# Designing a minibinder against a Klebsiella pneumoniae TetR/AcrR family transcriptional regulator

Target, the TetR/AcrR family regulator (possibly a single domain of it): MARPTLHDKSETLGRAIHVFWRKGFSNTSIKDLEMALDMRPGSIYASFDSKAGLFTQALSVYATHQADKTRSVIQAQQNPLDGLLTLLCCFAQEKPDGQPSYACFLVKSLLEMENDEGEMKNLIRQHLLTMESIFGEYFQ

Starting binder: MTEEEILRRVEEIVREYKDDPEERARKLVEVLKEFKGSDMGRLASKIVLRAAMSGDYKKELLEQ

The predicted pose of the binder on its target:
Amino acid sequence: MARPTLHDKSETLGRAIHVFWRKGFSNTSIKDLEMALDMRPGSIYASFDSKAGLFTQALSVYATHQADKTRSVIQAQQNPLDGLLTLLCCFAQEKPDGQPSYACFLVKSLLEMENDEGEMKNLIRQHLLTMESIFGEYFQ
Amino acid sequence: MTEEEILRRVEEIVREYKDDPEERARKLVEVLKEFKGSDMGRLASKIVLRAAMSGDYKKELLEQ
């Protein structure tokens, strides 16, 4: 047994994705994270180093899940266009709690970081390039 | 049709059908079917990106 906790890192990052997707990086306070993750600030910092560290890991988990989902949906279809239709319907149904309409977490985060010349913007851009390459593989 | 014309139609569809995501998805696939070029994967990724940007549109990011 790896550890006897009510929350694991995967569940914690899922909650972080939801909060950051809804509020954005800059508008999410450490207090928001305490409540959403059910973690004290010291535990958050011990596990993720910083708010930026938590955000970066949340983005990576989301991007990996979306890439796996995209591959799985397309591979299940004989016709790549049917796979694309399924994906577009799925994206339209992925809304954060109680909000009318949102860009996906990666895109929203890139828009927020547009004027940031730092490492976080480059990470988000690399995740988006990965998504583009998946489509290139299947629409040959 | 040129890629530019297709992407302009895509942006219209995303805007027009923002409250009807299933019809939006069907319209977007129909536009892609009209493409006769050799780089359908790249165009498909641009369509998905534009659909994912609904509500937080920034045209500069779509021109990349």

All structures and binding outcomes here were computed, and none was tested by experiment.

## 1. Val29 to Thr, Met53 to Ser, Glu60 to Asp

This variant was a poorer predicted binder than the starting design, which remained the parent. It could not be placed reliably on the target. In the parent, Val29 on binder helix 2 lay against target Leu81, Leu84 and Leu85, and Met53 on helix 3 against target Val107 and Leu111. Glu60 on helix 4 sat near the like-charged target Glu114. Putting hydroxyl groups on those greasy patches was plausibly costly, but no substitution could be blamed individually.

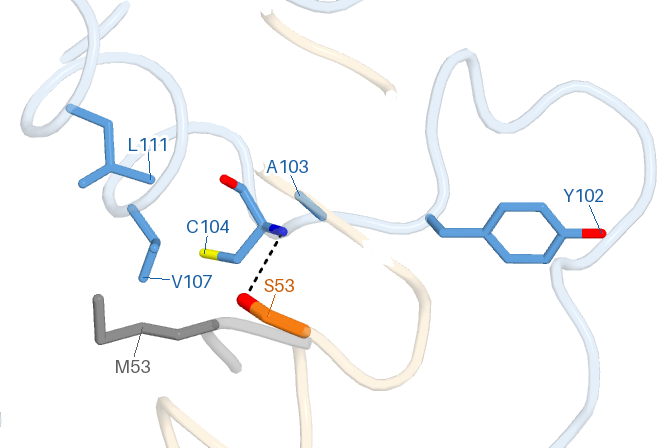
Met53 to Ser near target Cys104, Val107 and Leu111, with the old side chain gray, the new one orange and target residues blue. The close-ups each come from a single predicted structure, whose polar contacts are dashed; the text follows the consensus of the predictions, so the two can differ.

## 2. Ala44 to Ile

The modelled interface improved, and Ile44 was carried forward. From binder helix 3, alanine had touched target Phe135 and Phe139. Isoleucine kept both and also reached target Leu84, probably filling spare hydrophobic space. The gain came despite binder Leu32 losing target Leu81 and binder Ser45 losing target Phe135.

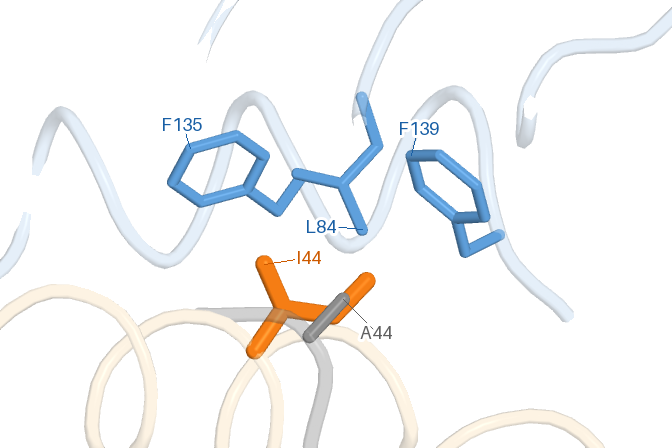
Ala44 to Ile with target Leu84, Phe135 and Phe139.

## 3. Ile44 to Trp

Predicted binding was much weaker, with no dependable binding mode, so Ile44 stayed. The space between target Leu84, Phe135 and Phe139 had accommodated isoleucine but was probably too small for a rigid indole ring.

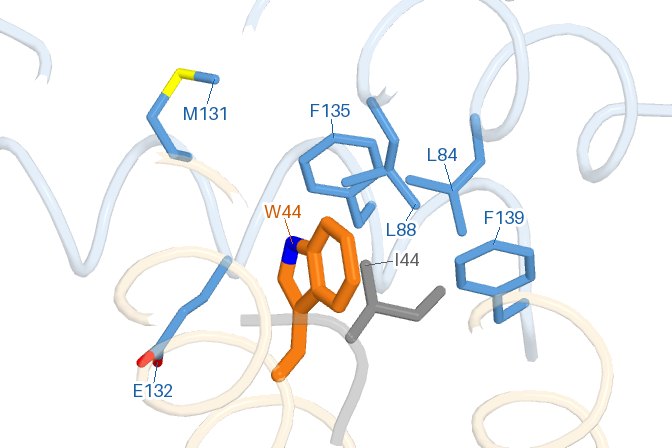
Ile44 to Trp with target Leu84, Phe135, Phe139 and their neighbours.

## 4. Gly37 to His

Predicted binding was essentially unchanged, and the parent was kept. This binder loop glycine had only grazed target Gln140, and histidine found no lasting partner, suggesting a peripheral position. Binder Pro21 also lost target Ala92, without evident cost.

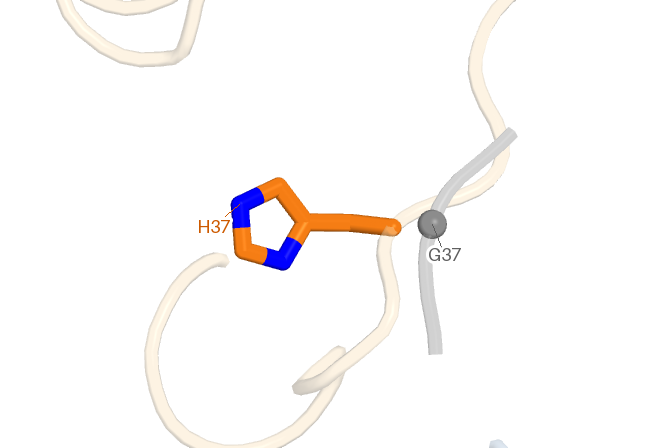
Gly37 to His, with no target residue close enough to draw.

## 5. Tyr57 to Asn

The variant was about as good a predicted binder as the parent and was not adopted. From a binder loop, Tyr57 had rested against target Tyr102, Ala103, Lys108 and Leu111 and hydrogen-bonded to the Lys108 backbone. Asparagine held none of these contacts, so the tyrosine apparently contributed less than its footprint suggested.

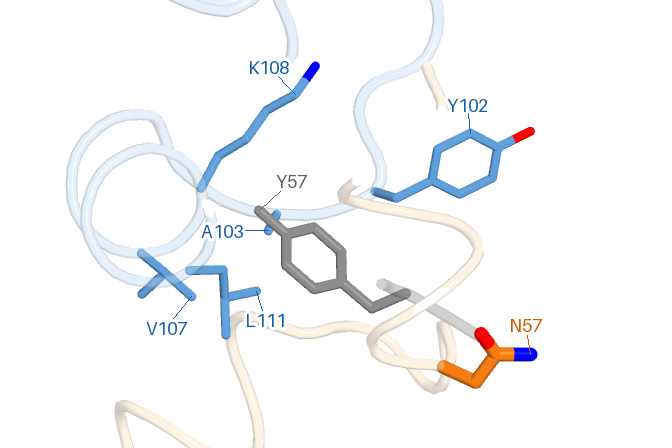
Tyr57 to Asn with target Tyr102, Ala103, Lys108 and Leu111.

## 6. Arg24 to Lys

The modelled interface neither improved nor deteriorated, leaving the parent in place. On binder helix 2, arginine had brushed target Ala92, and lysine lay more fully against it. The swap preserved the positive charge, and closer contact with such a small side chain probably offered little.

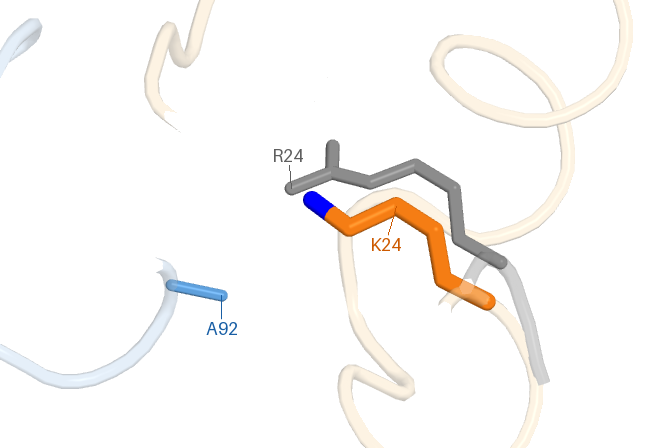
Arg24 to Lys beside target Ala92.

## 7. Ile44 to Leu, Ala52 to Gly, Met53 to Ile

Together these substitutions were predicted to destabilize the complex and were discarded. All lay on binder helix 3. Leu44 kept isoleucine's partners, target Leu84, Phe135 and Phe139. Gly52 gave up alanine's contact with target Val107 and only skimmed Tyr102 and Ala103, while position 53 switched from target Leu111 to Val107. Binder Pro21 lost target Ala92. Glycine may have loosened the helix, but its effect was not isolated.

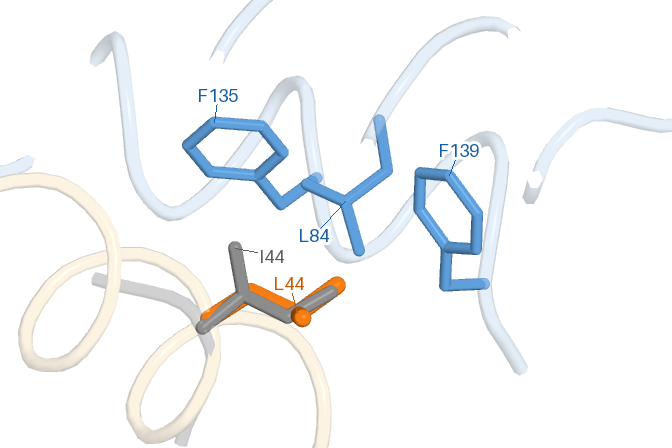
Ile44 to Leu with target Leu84, Phe135 and Phe139.

## 8. Ser45 to Ala, Glu60 to Asn, Leu61 to Glu

Predicted binding held roughly level, and the parent stood. On binder helix 3, Ala45 kept serine's contact with target Glu132 and added Phe135. On helix 4, Asn60 and Glu61 lost their predecessors' faint contacts with target Pro100 and Ser101, and Lys108 and Leu111, respectively. Binder helix 2 also lost contacts with target Leu81 and Ala92. Gains and losses may have cancelled.

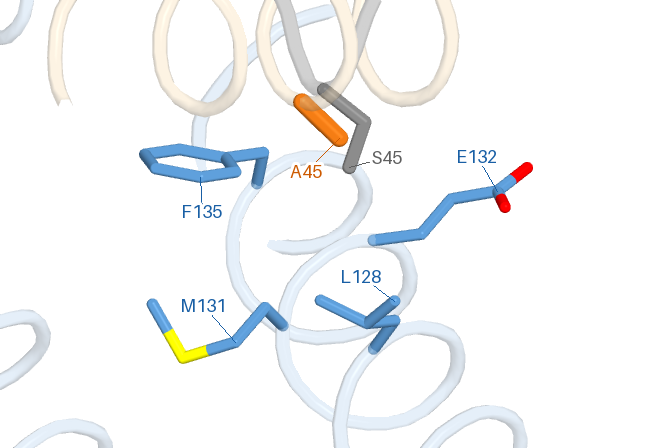
Ser45 to Ala with target Leu128, Met131, Glu132 and Phe135.

## 9. Tyr57 to Val

This variant was a better predicted binder and became the parent. Of tyrosine's partners, valine kept only target Leu111, and the backbone hydrogen bond disappeared. Since asparagine had brought no benefit, removing bulk alone was probably insufficient. A compact nonpolar side chain seemed to suit the leucine surface better than either alternative.

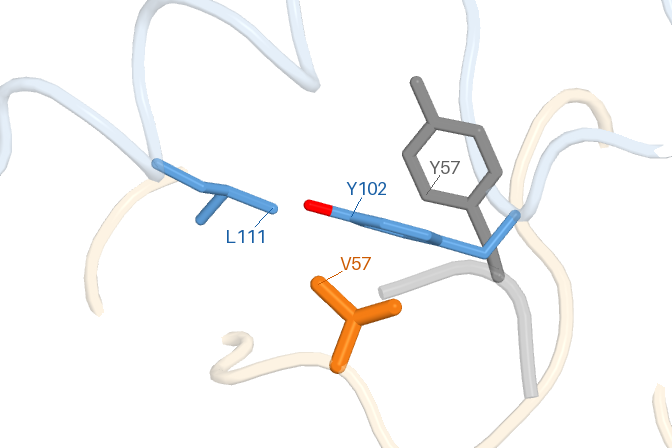
Tyr57 to Val with target Tyr102 and Leu111, the old binder laid onto the new pose.

## 10. Leu32 to Ile

The modelled interface was about as good as before, so Leu32 was retained. From binder helix 2, leucine had lightly touched target Leu81 and Leu84, whereas isoleucine settled against Leu84 alone. The two equally sized hydrophobic residues appeared interchangeable in this pose.

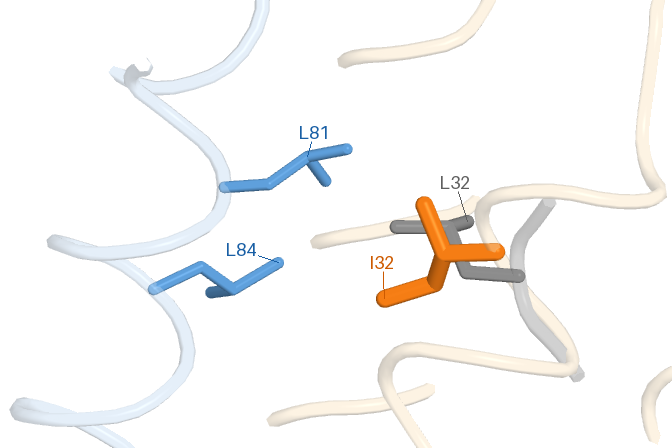
Leu32 to Ile with target Leu81 and Leu84.

## 11. Gly41 to Tyr, Arg42 to Glu, Lys58 to Tyr

Predicted binding was much stronger, and all three substitutions were carried forward. The binder shifted on the target. On binder helix 3, Gly41 had only skimmed target Glu132, Phe135, Gly136 and Phe139, whereas Tyr41 laid its ring against Phe139 and Gln140. Position 42 moved from target Glu132 to Gly136. On helix 4, Tyr58 gave up lysine's salt bridge to target Glu114 and found no stable replacement.

Elsewhere, binder Leu32 gained target Leu81 and Phe139, and binder Ser45 also gained Phe139. Binder Asp39 moved away from the like-charged target Glu132, while binder Met40 and Ile44 lost target Phe139 and Leu84, respectively. Repacking around Phe139 and reduced repulsion could both have helped, but this variant alone could not apportion the credit.

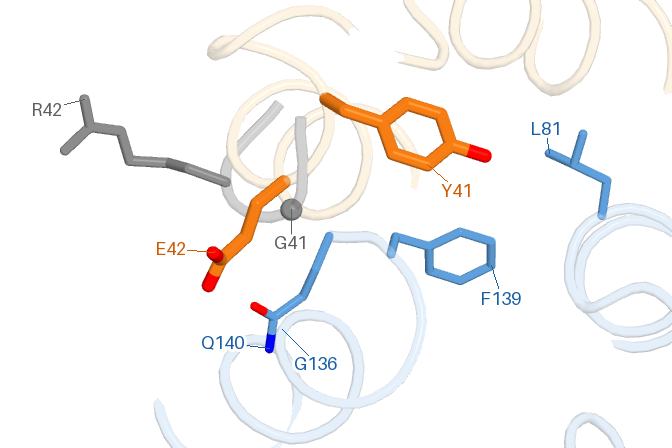
Gly41 to Tyr and Arg42 to Glu with target Leu81, Gly136, Phe139 and Gln140, the old binder laid onto the new pose.

## 12. Arg50 to Tyr

The modelled interface deteriorated sharply, and Arg50 was kept. From binder helix 3, arginine had formed a salt bridge with target Glu132. With neutral tyrosine there, no trustworthy pose emerged, suggesting that the charge pair helped anchor this arrangement, although a poorly fitting ring could also have contributed.

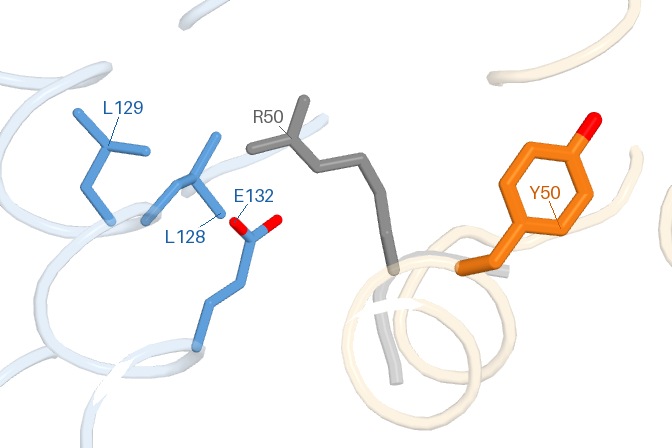
Arg50 to Tyr with target Leu128, Leu129 and Glu132, the variant laid onto the earlier design's pose.

## 13. Tyr41 to Gly

This reversion was a far poorer predicted binder, so Tyr41 stayed. Without the ring against target Phe139 and Gln140, the pose shifted and glycine again merely grazed the target. Binder Met40 regained target Phe139, and binder Ile44 regained Leu84 and Phe135. However, binder Val29 lost target Leu84, and binder Leu32 lost Leu81 and Phe139. This single substitution showed that Tyr41 mattered in its own right, probably by setting the binder's position.

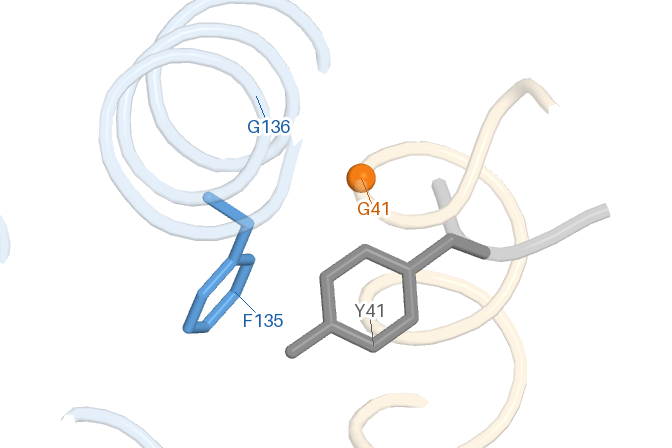
Tyr41 to Gly with target Phe135 and Gly136, the old binder laid onto the new pose.

## 14. Lys18 to Pro

Predicted binding was weaker, and the parent was retained. Lys18, in a binder loop, had no persistent target contact, and proline only brushed target Tyr102. Binder Leu28, Val29 and Tyr41 lost target Leu88, Leu81 and Gln140, respectively. New contacts elsewhere, including a hydrogen bond from binder Asp56 to target Ser101, did not compensate. Proline's restricted backbone may have nudged the adjoining helix 2.

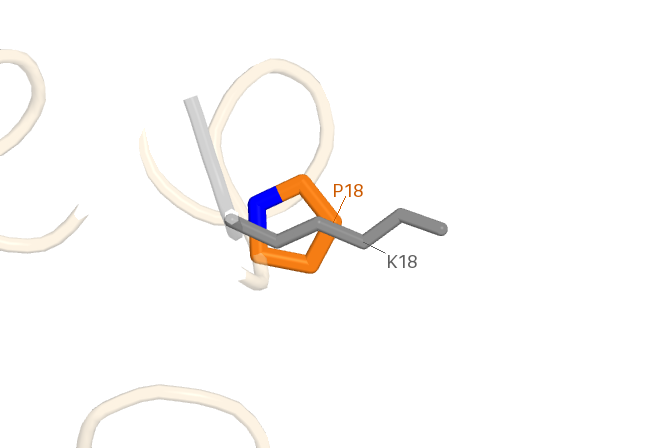
Lys18 to Pro, with no target residue near enough to draw.

## 15. Glu42 to Arg

Restoring arginine was predicted to destabilize the complex, so Glu42 stayed. Arg42 kept the contact with target Gly136 and added Glu137 and a backbone-to-backbone hydrogen bond with Phe139. Binder Arg50 and Leu61 gained packing against target Glu132 and Leu111, respectively, while binder Val29 lost target Leu81. These contacts did not clearly explain the preference for glutamate.

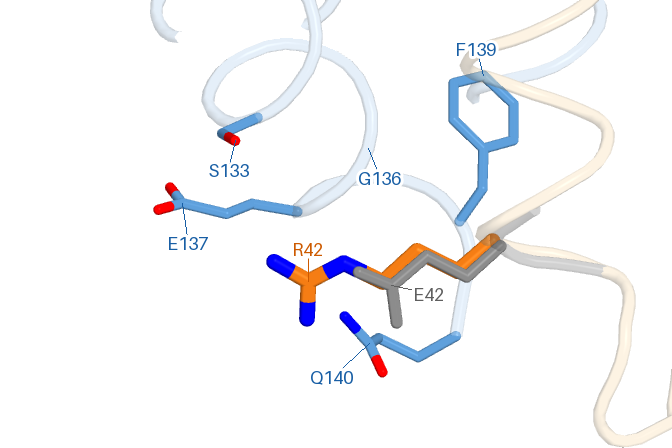
Glu42 to Arg with target Gly136, Glu137, Phe139 and Gln140.

## 16. Ser45 to Asn

Predicted binding fell steeply, and the substitution was dropped. Ser45 on binder helix 3 had nestled against target Phe135 and Phe139, whereas the asparagine variant could not be positioned with confidence. A larger, polar amide probably fitted badly against those rings.

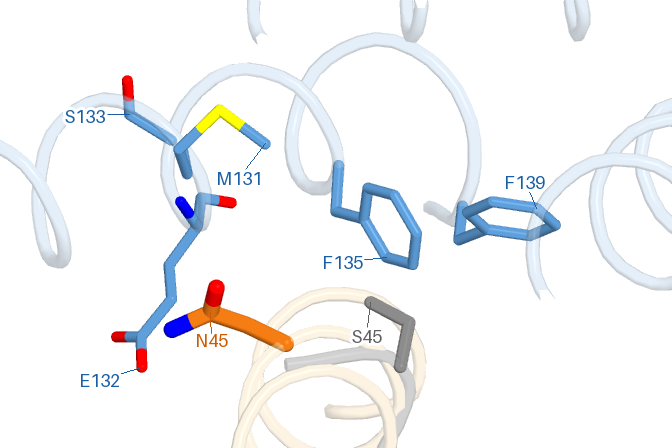
Ser45 to Asn with target Glu132, Phe135 and Phe139, the variant laid onto the earlier design's pose.

## 17. Ser45 to Gln

The variant was a much poorer predicted binder, and Ser45 was kept. Glutamine's extra length and flexibility did not yield a reliable pose either. Both amide results suggested limited room beside target Phe135 and Phe139, consistent with alanine being tolerated, though in an earlier pose and with other substitutions.

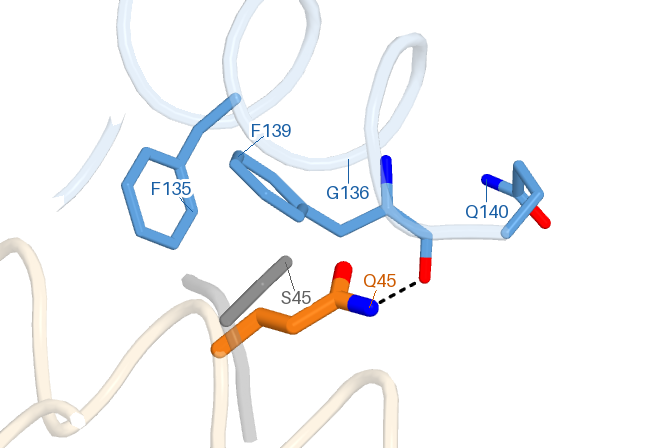
Ser45 to Gln with target Phe135, Gly136, Phe139 and Gln140.

## 18. Ser54 to Gly

The modelled interface deteriorated greatly, and the parent stood. Both residues made only glancing contact with target Ala103 and Val107, so the local contacts did not explain the drop. Farther away, binder Tyr41 lost target Gln140 and binder Leu49 lost target Met131. Glycine may have loosened the end of binder helix 3 and disturbed its seating.

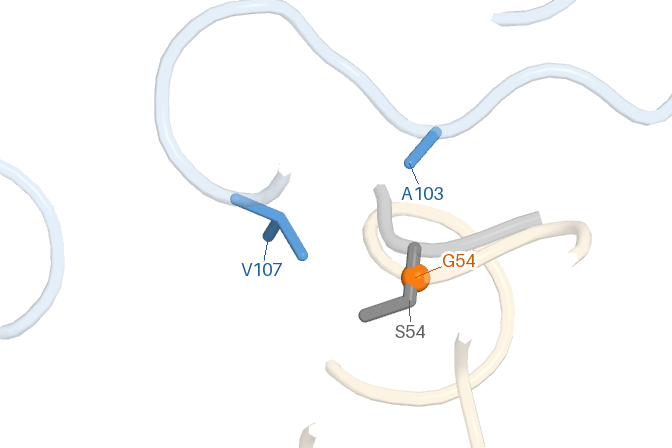
Ser54 to Gly with target Ala103 and Val107.

## The best design and what the predictions favor

The best design was variant 11: MTEEEILRRVEEIVREYKDDPEERARKLVEVLKEFKGSDMYELISKIVLRAAMSGDVYKELLEQ

It carried Tyr41, Glu42, Ile44, Val57 and Tyr58, had a confidently modelled interface, and was a far better predicted binder than the starting design.

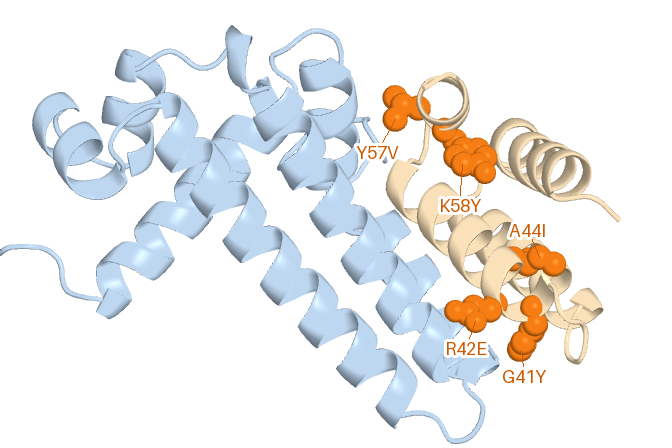
The final complex, with the target pale blue, the binder pale orange and side chains differing from the start as orange spheres.

The predictions favored a largely hydrophobic face built from two binder helices. On helix 2, Ala25, Leu28, Val29 and Leu32 covered target Leu81, Leu84, Leu85 and Leu88. On helix 3, Leu49 met target Phe91, Met131 and Phe135, while Met53 met Phe91, Cys104 and Leu128 and formed a backbone hydrogen bond with Cys104.

The clearest preferences in the binder were tyrosine at 41 against target Phe139 and Gln140, a small residue at 45 against Phe135 and Phe139, and arginine at 50 paired with Glu132. Compact, nonpolar Val57 suited target Leu111, and glutamate outperformed arginine at 42. Ile44 helped in the earlier pose but was not a main contact in the final one, and Tyr58 was never tested alone.

The predictions argued against tryptophan at binder position 44, amides at 45, tyrosine at 50, glycine at 41 or 54, and proline at 18. They also cautioned against judging by contacts alone: Val57 improved the modelled interface while touching less of the target, and Arg42 worsened it while touching more.